Side-chain requirements for a nanobody directed at a Solanoideae J domain

The target is a J domain-containing protein from Solanoideae, or possibly one domain of it: MECNRDEAIRAKGIAEQKLMENDISGAHKFALKAQKMYPGLDGLSQFMEVVNVYVAHEKKTRGEVDLYGVLALDPSADDEAVRKQYKKLALALHPDKNKSVGADGAFKIVSEAWSVLYDRSKRAMTEKKRATTNEGVKKPTTTYSRKKKKGESSSH

The starting binder is a nanobody of 119 residues: QVQLVESGGGLVQAGGSLRLSCAASGYTSNIVTMGWYRQAPGKERELVAGIFPSIGVTYYADSVKGRFTISRDNAKNTVYLQMNSLKPEDTAVYYCAAVTVGPGVTRYWGQGTQVTVSS

Folding the sequences together gives this model.
């Protein structure tokens, strides 16, 4: 028991070093090893949340970051699911709550994924309004958390 | 850089109310979260309440849930802390904080405002 805890501490330390060296797959491997050896190790669950963000960020589709994957979502997720996952991850990775190695980087990754997905949603909404207006014509804030409005309506 | 200016502190009787304000200026577009922290004499600074302005999500320390409300005015880059049902143990210096995400993650602090609750 003490031996397994000591080995898990060592494995977590190796994972932390690999994350600092930008060896994401190595960090993940040793973090999982630590978890298998002693799941209740102090700070390990917080560190796993960090490592999982880096692993998801490494995954590319056609050279692009999988932004839904960073938020642990399927690409079919709607805007409310995206907001809910961003809230969950941002709170778990908040600089005051997660002191793990790499936590700031993970918080940045999640925050940037949210920003991009939010902007895409707002553009799609604006373009949909323009297309609808254009059936007879063409011509778009808010809430504080989401707004977009514009569109342009003009008659000619 | 971000500058934070707090106002609204003062002396109030137990059971009373105060409203704190924190205005952010400078390079505010990268602010991801803002919040209030407090520090009583001889104690460590602790979170009171925070907000993610882009989604309006709020979070609170257990000791203030139901009594304090954080809100925002994004047009003015200002957050507010409405403090109701104040208790003597709420006496502290209250600090506004903001976290930005850019090349790195950076935290900014205001200078603090004193809140004193008399019994």
């Amino acid at each position: 028991m003490e031996c397994n805890r000591d080995e898990a501490i060592r494995a977590k330390g190796i994972a932390e070093q690999k994350l600092m060296e930008n060896d994401i797959s190595g960090a993940h491997k040793f973090a999982l090893k630590a978890q298998k050896m002693y799941p209740g190790l102090d700070g390990l669950s917080q560190f796993m949340e960090v490592v999982n963000v880096y692993v998801a960020h490494e995954k590319k589709t056609r050279g692009e970051v999988d932004l839904y994957g960073v938020l642990a979502l399927d690409p079919s997720a709607d805007d409310e699911a995206v907001r809910k996952q961003y809230k969950k991850l941002a709170l778990a990775l908040h600089p005051d709550k997660n002191k793990s190695v790499g936590a700031d980087g993970a918080f940045k990754i999640v925050s940037e994924a949210w920003s991009v997905l939010y902007d895409r949603s707002k553009r799609a909404m604006t373009e949909k309004k323009r297309a609808t207006t254009n059936e007879g014509v063409k011509k778009p804030t808010t809430t504080y958390s989401r707004k977009k409005k514009k569109g342009e309506s003009s008659s000619h | 850089q971000v500058q934070l200016v707090e106002s609204g502190g003062g002396l109030v009787q137990a059971g009373g109310s105060l409203r704190l304000s924190c205005a952010a200026s400078g390079y505010t577009s990268n602010i991801v979260t803002m919040g209030w922290y407090r520090q009583a004499p001889g104690k460590e600074r602790e979170l009171v309440a925070g907000i993610f302005p882009s989604i309006g999500v709020t979070y609170y320390a257990d000791s203030v849930k139901g009594r304090f409300t954080i809100s925002r005015d994004n047009a003015k880059n200002t957050v507010y802390l409405q403090m109701n049902s104040l208790k003597p143990e709420d006496t502290a210096v209250y600090y506004c904080a903001a976290v930005t995400v850019g090349p790195g993650v950076t935290r900014y602090w205001g200078q603090g405002t004193q809140v004193t609750v008399s019994s």

The site comprises helical target residues from R83 to L91 and from D104 to Y118, with H94, P95 and D96 in the loop between them. The binder approaches mainly through CDR2 and CDR3, and is numbered sequentially rather than by an antibody scheme. All structures here are models, so every effect on binding is a prediction and not a measurement. Each variant is compared with the parent sequence, the best design up to that point.

The first mutation, V101→K, replaces a CDR3 valine that rests against target F107 and K108. It is strongly disfavored by the calculation, and no reliable complex emerges. Lysine probably sacrifices compact nonpolar packing while bringing a positive charge close to K108.

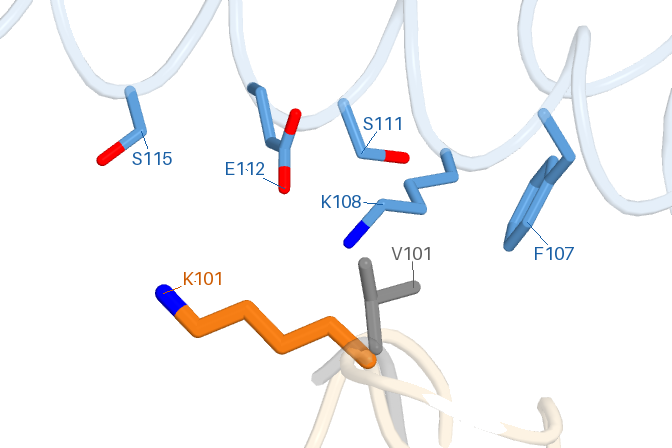
V101→K overlaid on the parent pose near target F107 and K108, with the old side chain gray, the new one orange and target residues blue. Only one of the repeated predictions is pictured each time, with dashes for its possible hydrogen bonds; the text counts only contacts that most of the models share.

Also in CDR3, V105→H alters a residue lying against target D104 and F107. The predicted effect is strongly negative. The pose becomes uncertain, perhaps because the imidazole ring does not fit the space that valine occupies.

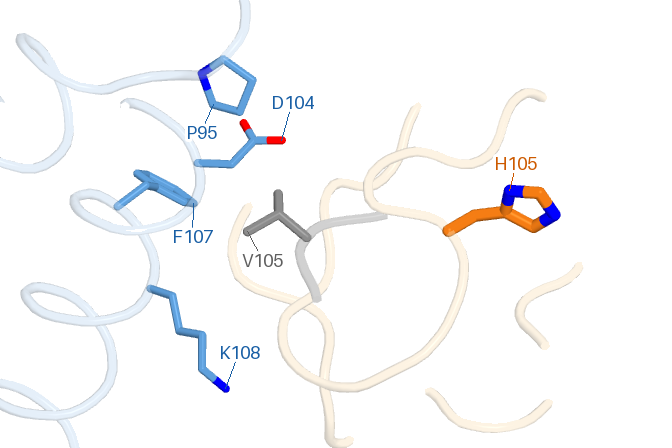
V105→H overlaid on the parent pose beside target D104 and F107.

V105→L exchanges the same valine, with its D104 and F107 contacts, for a larger aliphatic residue. This is expected to reduce affinity. Again the binder cannot be placed with confidence, which suggests that hydrophobicity alone is insufficient here.

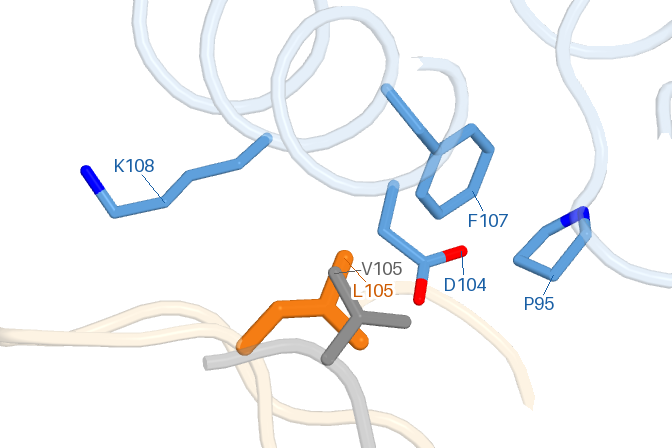
V105→L with target P95, D104 and F107.

V105→K offers a positive charge where valine touches target D104 and F107. The mutation is predicted to be severely damaging. No dependable pose results, and any attraction to D104 is apparently outweighed by the cost of accommodating a long, charged chain.

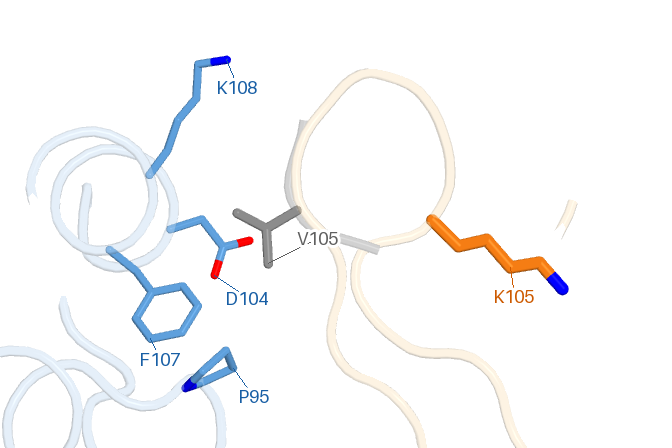
V105→K overlaid on the parent pose near target D104 and K108.

In CDR2, S54→G removes a side chain that hydrogen-bonds to target W114. The calculation disfavors this variant and leaves its placement unresolved. Loss of the hydroxyl is a plausible cause, as is added loop flexibility.

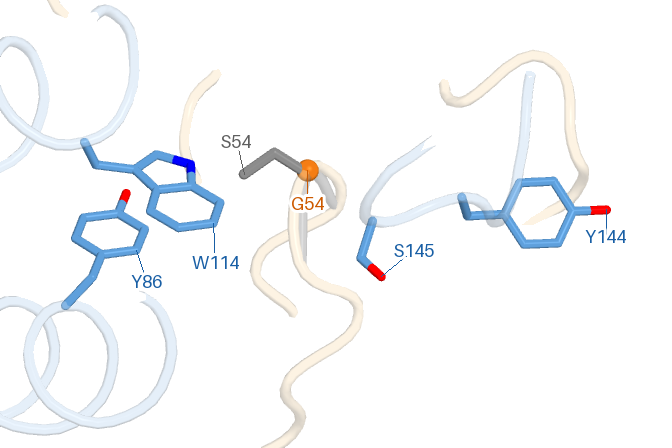
S54→G overlaid on the parent pose near target Y86 and W114.

V99→L lengthens a CDR3 residue that only grazes target P95 and F107. The predicted effect is positive, and the variant becomes the parent sequence. Leucine settles against target H94 and P95, while binder Y59 gives up its packing on H94. The extra carbon probably fills space that valine leaves open beside the target loop.

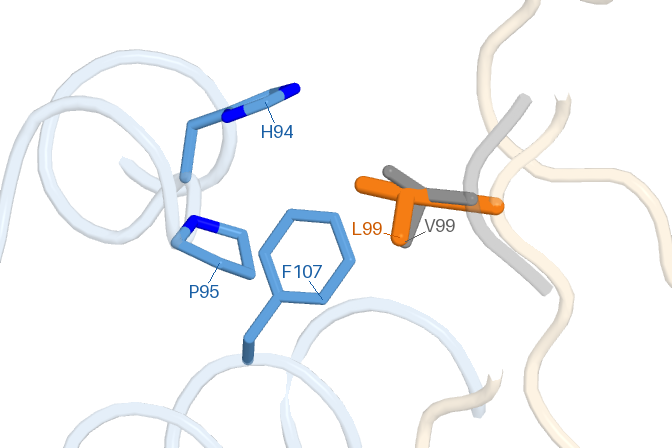
V99→L with target H94, P95 and F107.

T33→I changes a CDR1 threonine in marginal contact with target H94. It is expected to reduce affinity. Isoleucine reaches H94 and F107, and binder Y59 regains its H94 packing, but binder L99 loses H94 and binder V105 loses F107. The new contacts seem to compete with existing ones.

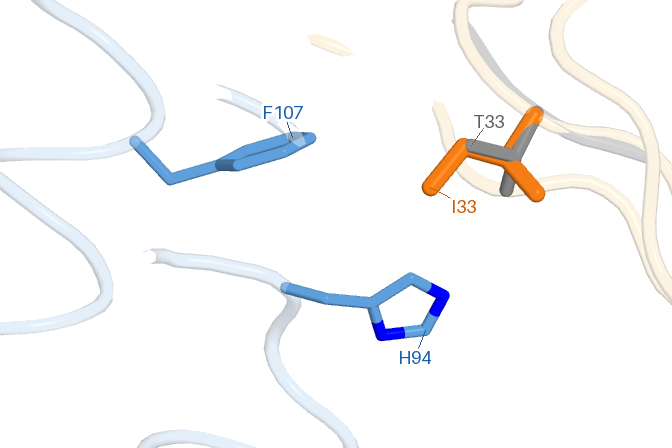
T33→I near target H94 and F107, with the parent overlaid on the variant pose.

I55→E replaces a CDR2 residue that nestles among target R83, Y86, K87 and W114 and makes a backbone hydrogen bond to R83. A large loss of affinity is predicted, with no trustworthy pose. Although two of these neighbors are basic, their long carbon chains and the aromatic rings probably form a surface ill suited to burying a carboxylate.

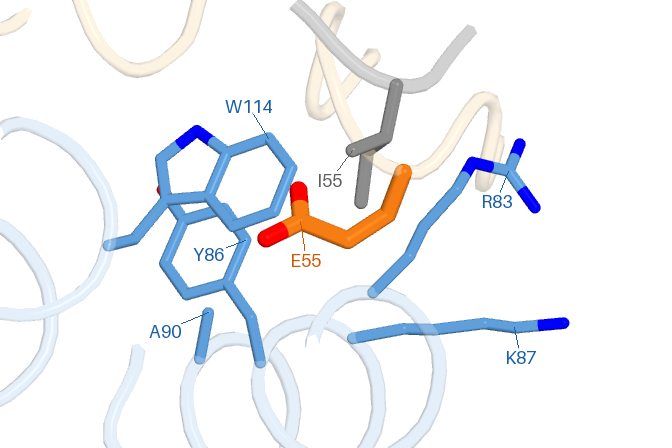
I55→E overlaid on the parent pose among target R83, Y86, K87 and W114.

R107→I removes the CDR3 arginine that forms a salt bridge with target D96. The calculation strongly disfavors the mutation and yields no convincing complex. Isoleucine cannot donate a side-chain hydrogen bond, so D96 presumably loses an important polar partner.

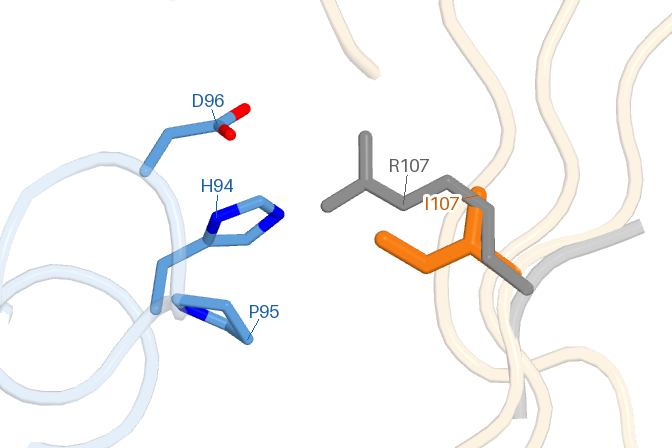
R107→I with target H94, P95 and D96.

G102→S adds a side chain to a CDR3 glycine that, in the current parent, only brushes target K108 and E112. This is predicted to be advantageous and joins V99→L in the parent sequence. Serine makes little contact itself, but binder V101 and P103 gain backbone hydrogen bonds to K108, while binder V105 loses its packing on target F107. The benefit may be indirect, arising from a loop conformation that presents its backbone better.

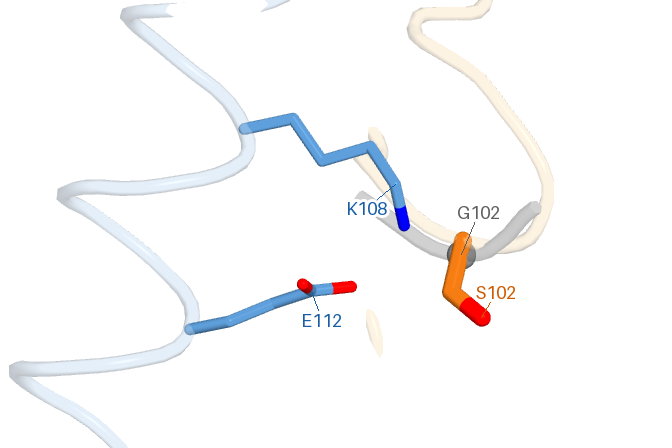
G102→S beside target K108 and E112.

In CDR2, V57→Q replaces a valine lying against target K87 and L91. The predicted effect is negative. Glutamine keeps both contacts and adds a hydrogen bond to K87, so the contacts alone do not explain the result. Desolvating and ordering a flexible amide may cost more than that bond returns.

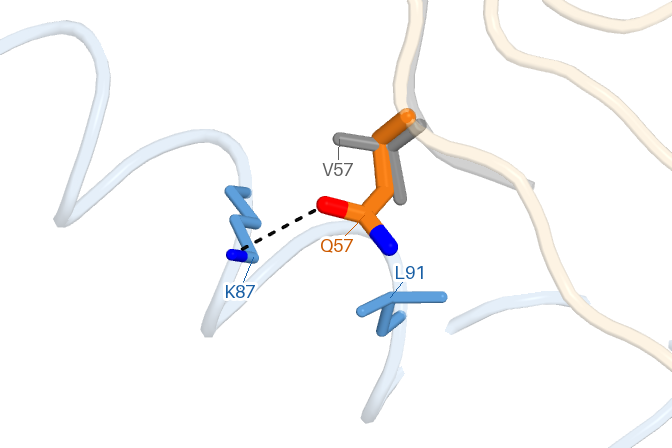
V57→Q with target K87 and L91.

V105→I enlarges the CDR3 valine, which now rests on target D104 alone. The variant is disfavored by the calculation. Isoleucine retains D104 and reaches target K108, but binder L99 loses its packing on target H94. Even with β-branching preserved, one additional carbon may disturb the seating of the loop.

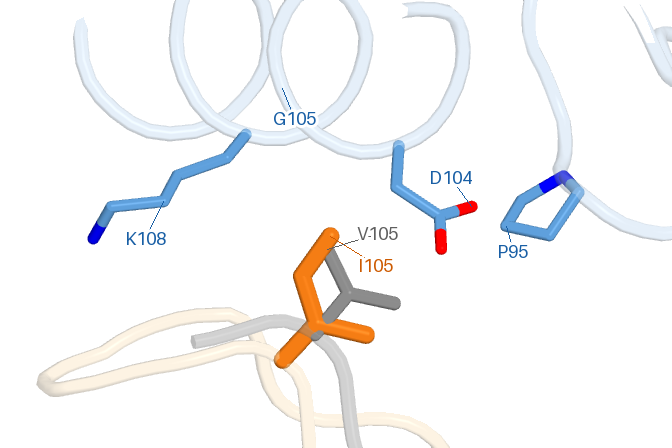
V105→I near target P95, D104 and K108.

I55→L substitutes an isomer for the isoleucine held by target R83, Y86, K87 and W114. Affinity is expected to fall. Leucine touches the same four residues, leaving no obvious explanation, although its different branching may fit them less closely.

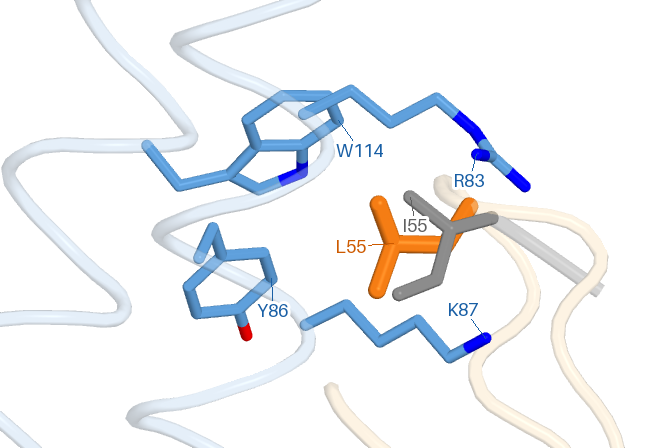
I55→L among target R83, Y86, K87 and W114.

R107→Y places an aromatic residue at the salt bridge to target D96. This mutation is expected to enhance affinity and is carried into the parent sequence. Tyrosine hydrogen-bonds to D96, though binder L99 loses its packing on target H94. Taken with R107→I, the result suggests that D96 needs a donor within reach, and that the donor need not be charged.

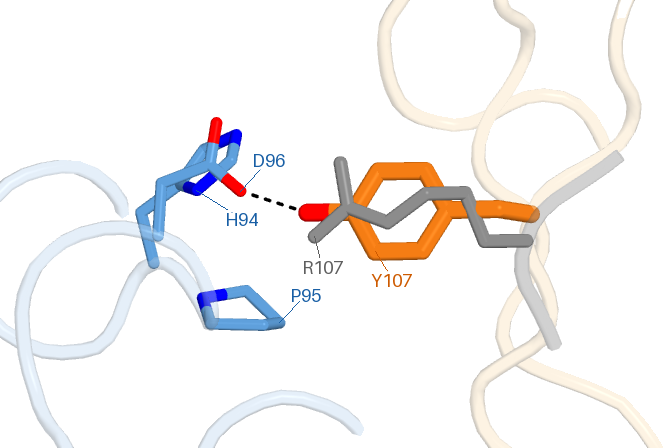
R107→Y with target H94, P95 and D96.

F52→Y adds a hydroxyl to the CDR2 ring that sits on target A90, L91 and F107. It is predicted to be damaging. All three contacts persist, and a hydrogen bond forms to the backbone of A90. That bond may not repay the burial of a polar group in such a nonpolar patch.

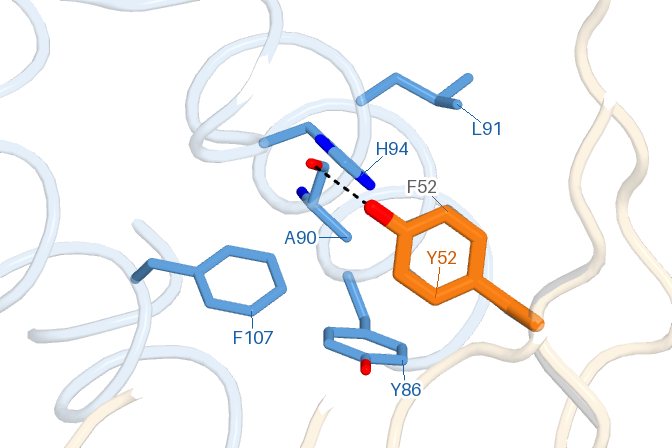
F52→Y beside target A90, L91 and F107.

I55→Q introduces a neutral amide where isoleucine contacts target R83, Y86, K87 and W114. The mutation is predicted to be tolerated, with essentially no change, and the parent is retained. However, the binder adopts a different pose, in which Q55 touches target S100 and V101 and hydrogen-bonds to target D104. The result therefore gives no evidence that glutamine suits the original pocket.

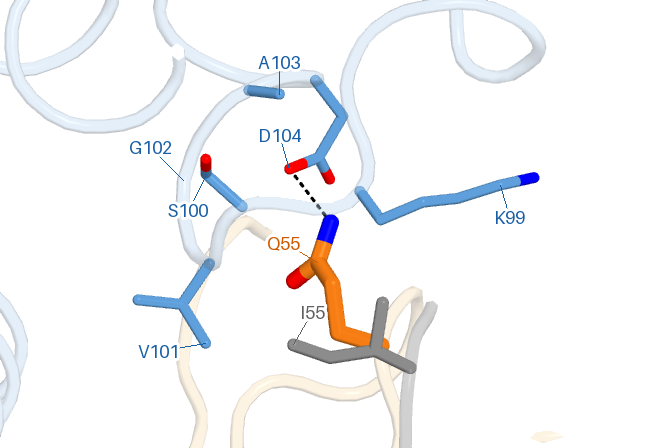
I55→Q near target S100, V101 and D104, with the parent overlaid on the variant pose.

V105→L is examined again in the updated parent, where valine contacts target D104. The predicted effect is negative. Leucine touches target P95 as well as D104, binder V57 gains packing on target L91, and binder L99 regains target H94. These gains do not account for the outcome, but every replacement tried here is larger than valine, which points to a size limit.

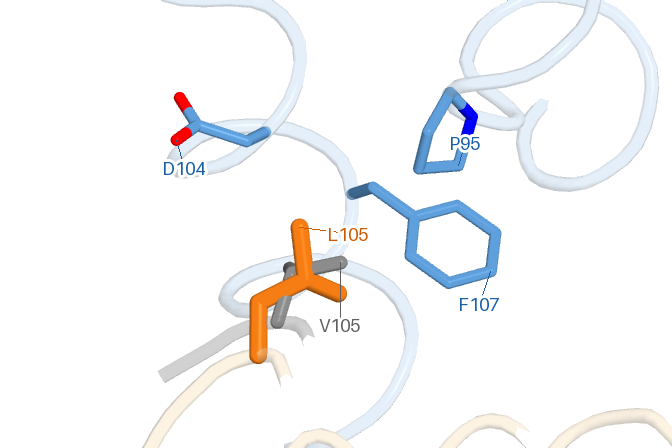
V105→L with target P95, D104 and F107.

S54→G is likewise revisited, with serine now both packing against and hydrogen-bonding to target W114. The calculation disfavors the variant. Glycine retains only a faint contact with W114, supporting the inference that the serine side chain helps secure this part of CDR2.

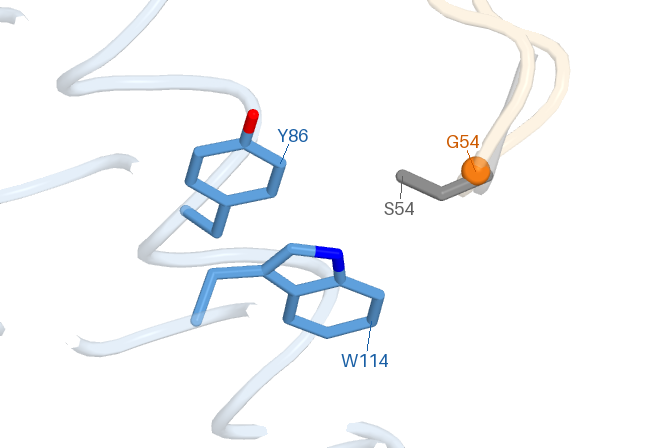
S54→G beside target Y86 and W114.

The best design overall combines V99→L, G102→S and R107→Y, all in CDR3. It is strongly favored over the starting binder by the calculation, and its interface is modeled with confidence. Its sequence is: QVQLVESGGGLVQAGGSLRLSCAASGYTSNIVTMGWYRQAPGKERELVAGIFPSIGVTYYADSVKGRFTISRDNAKNTVYLQMNSLKPEDTAVYYCAALTVSPGVTYYWGQGTQVTVSS

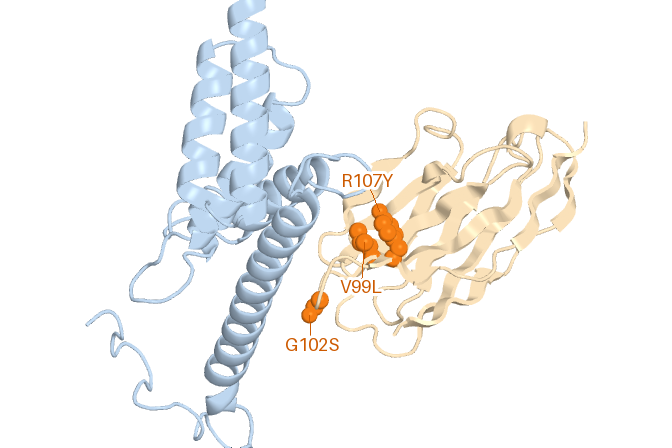
The final complex, with the target pale blue, the binder pale orange and the side chains that differ from the start shown as orange spheres.

The predictions favor a binder that covers this target with closely fitted nonpolar side chains and a few well-placed hydrogen bonds. In CDR2, they favor isoleucine at 55 against target R83, Y86, K87 and W114, phenylalanine at 52 on A90, L91 and F107, valine at 57 on K87, and serine at 54 for W114. In CDR3, they favor leucine at 99 against target P95 and F107, valine at 101 and 105, and serine at 102, between the residues whose backbones engage target K108. Target D96 appears to need a donor at binder position 107, with tyrosine preferred to arginine. Binder V32, Y37 and Y59 also contact the target, but their preferences remain untested.

The same predictions argue against lysine at binder position 101, glutamate or leucine at 55, added bulk at 33 or 105, and removal of the polar side chain at 54 or 107. They also discourage adding polar groups at 52 and 57, where a new hydrogen bond accompanies weaker predicted binding.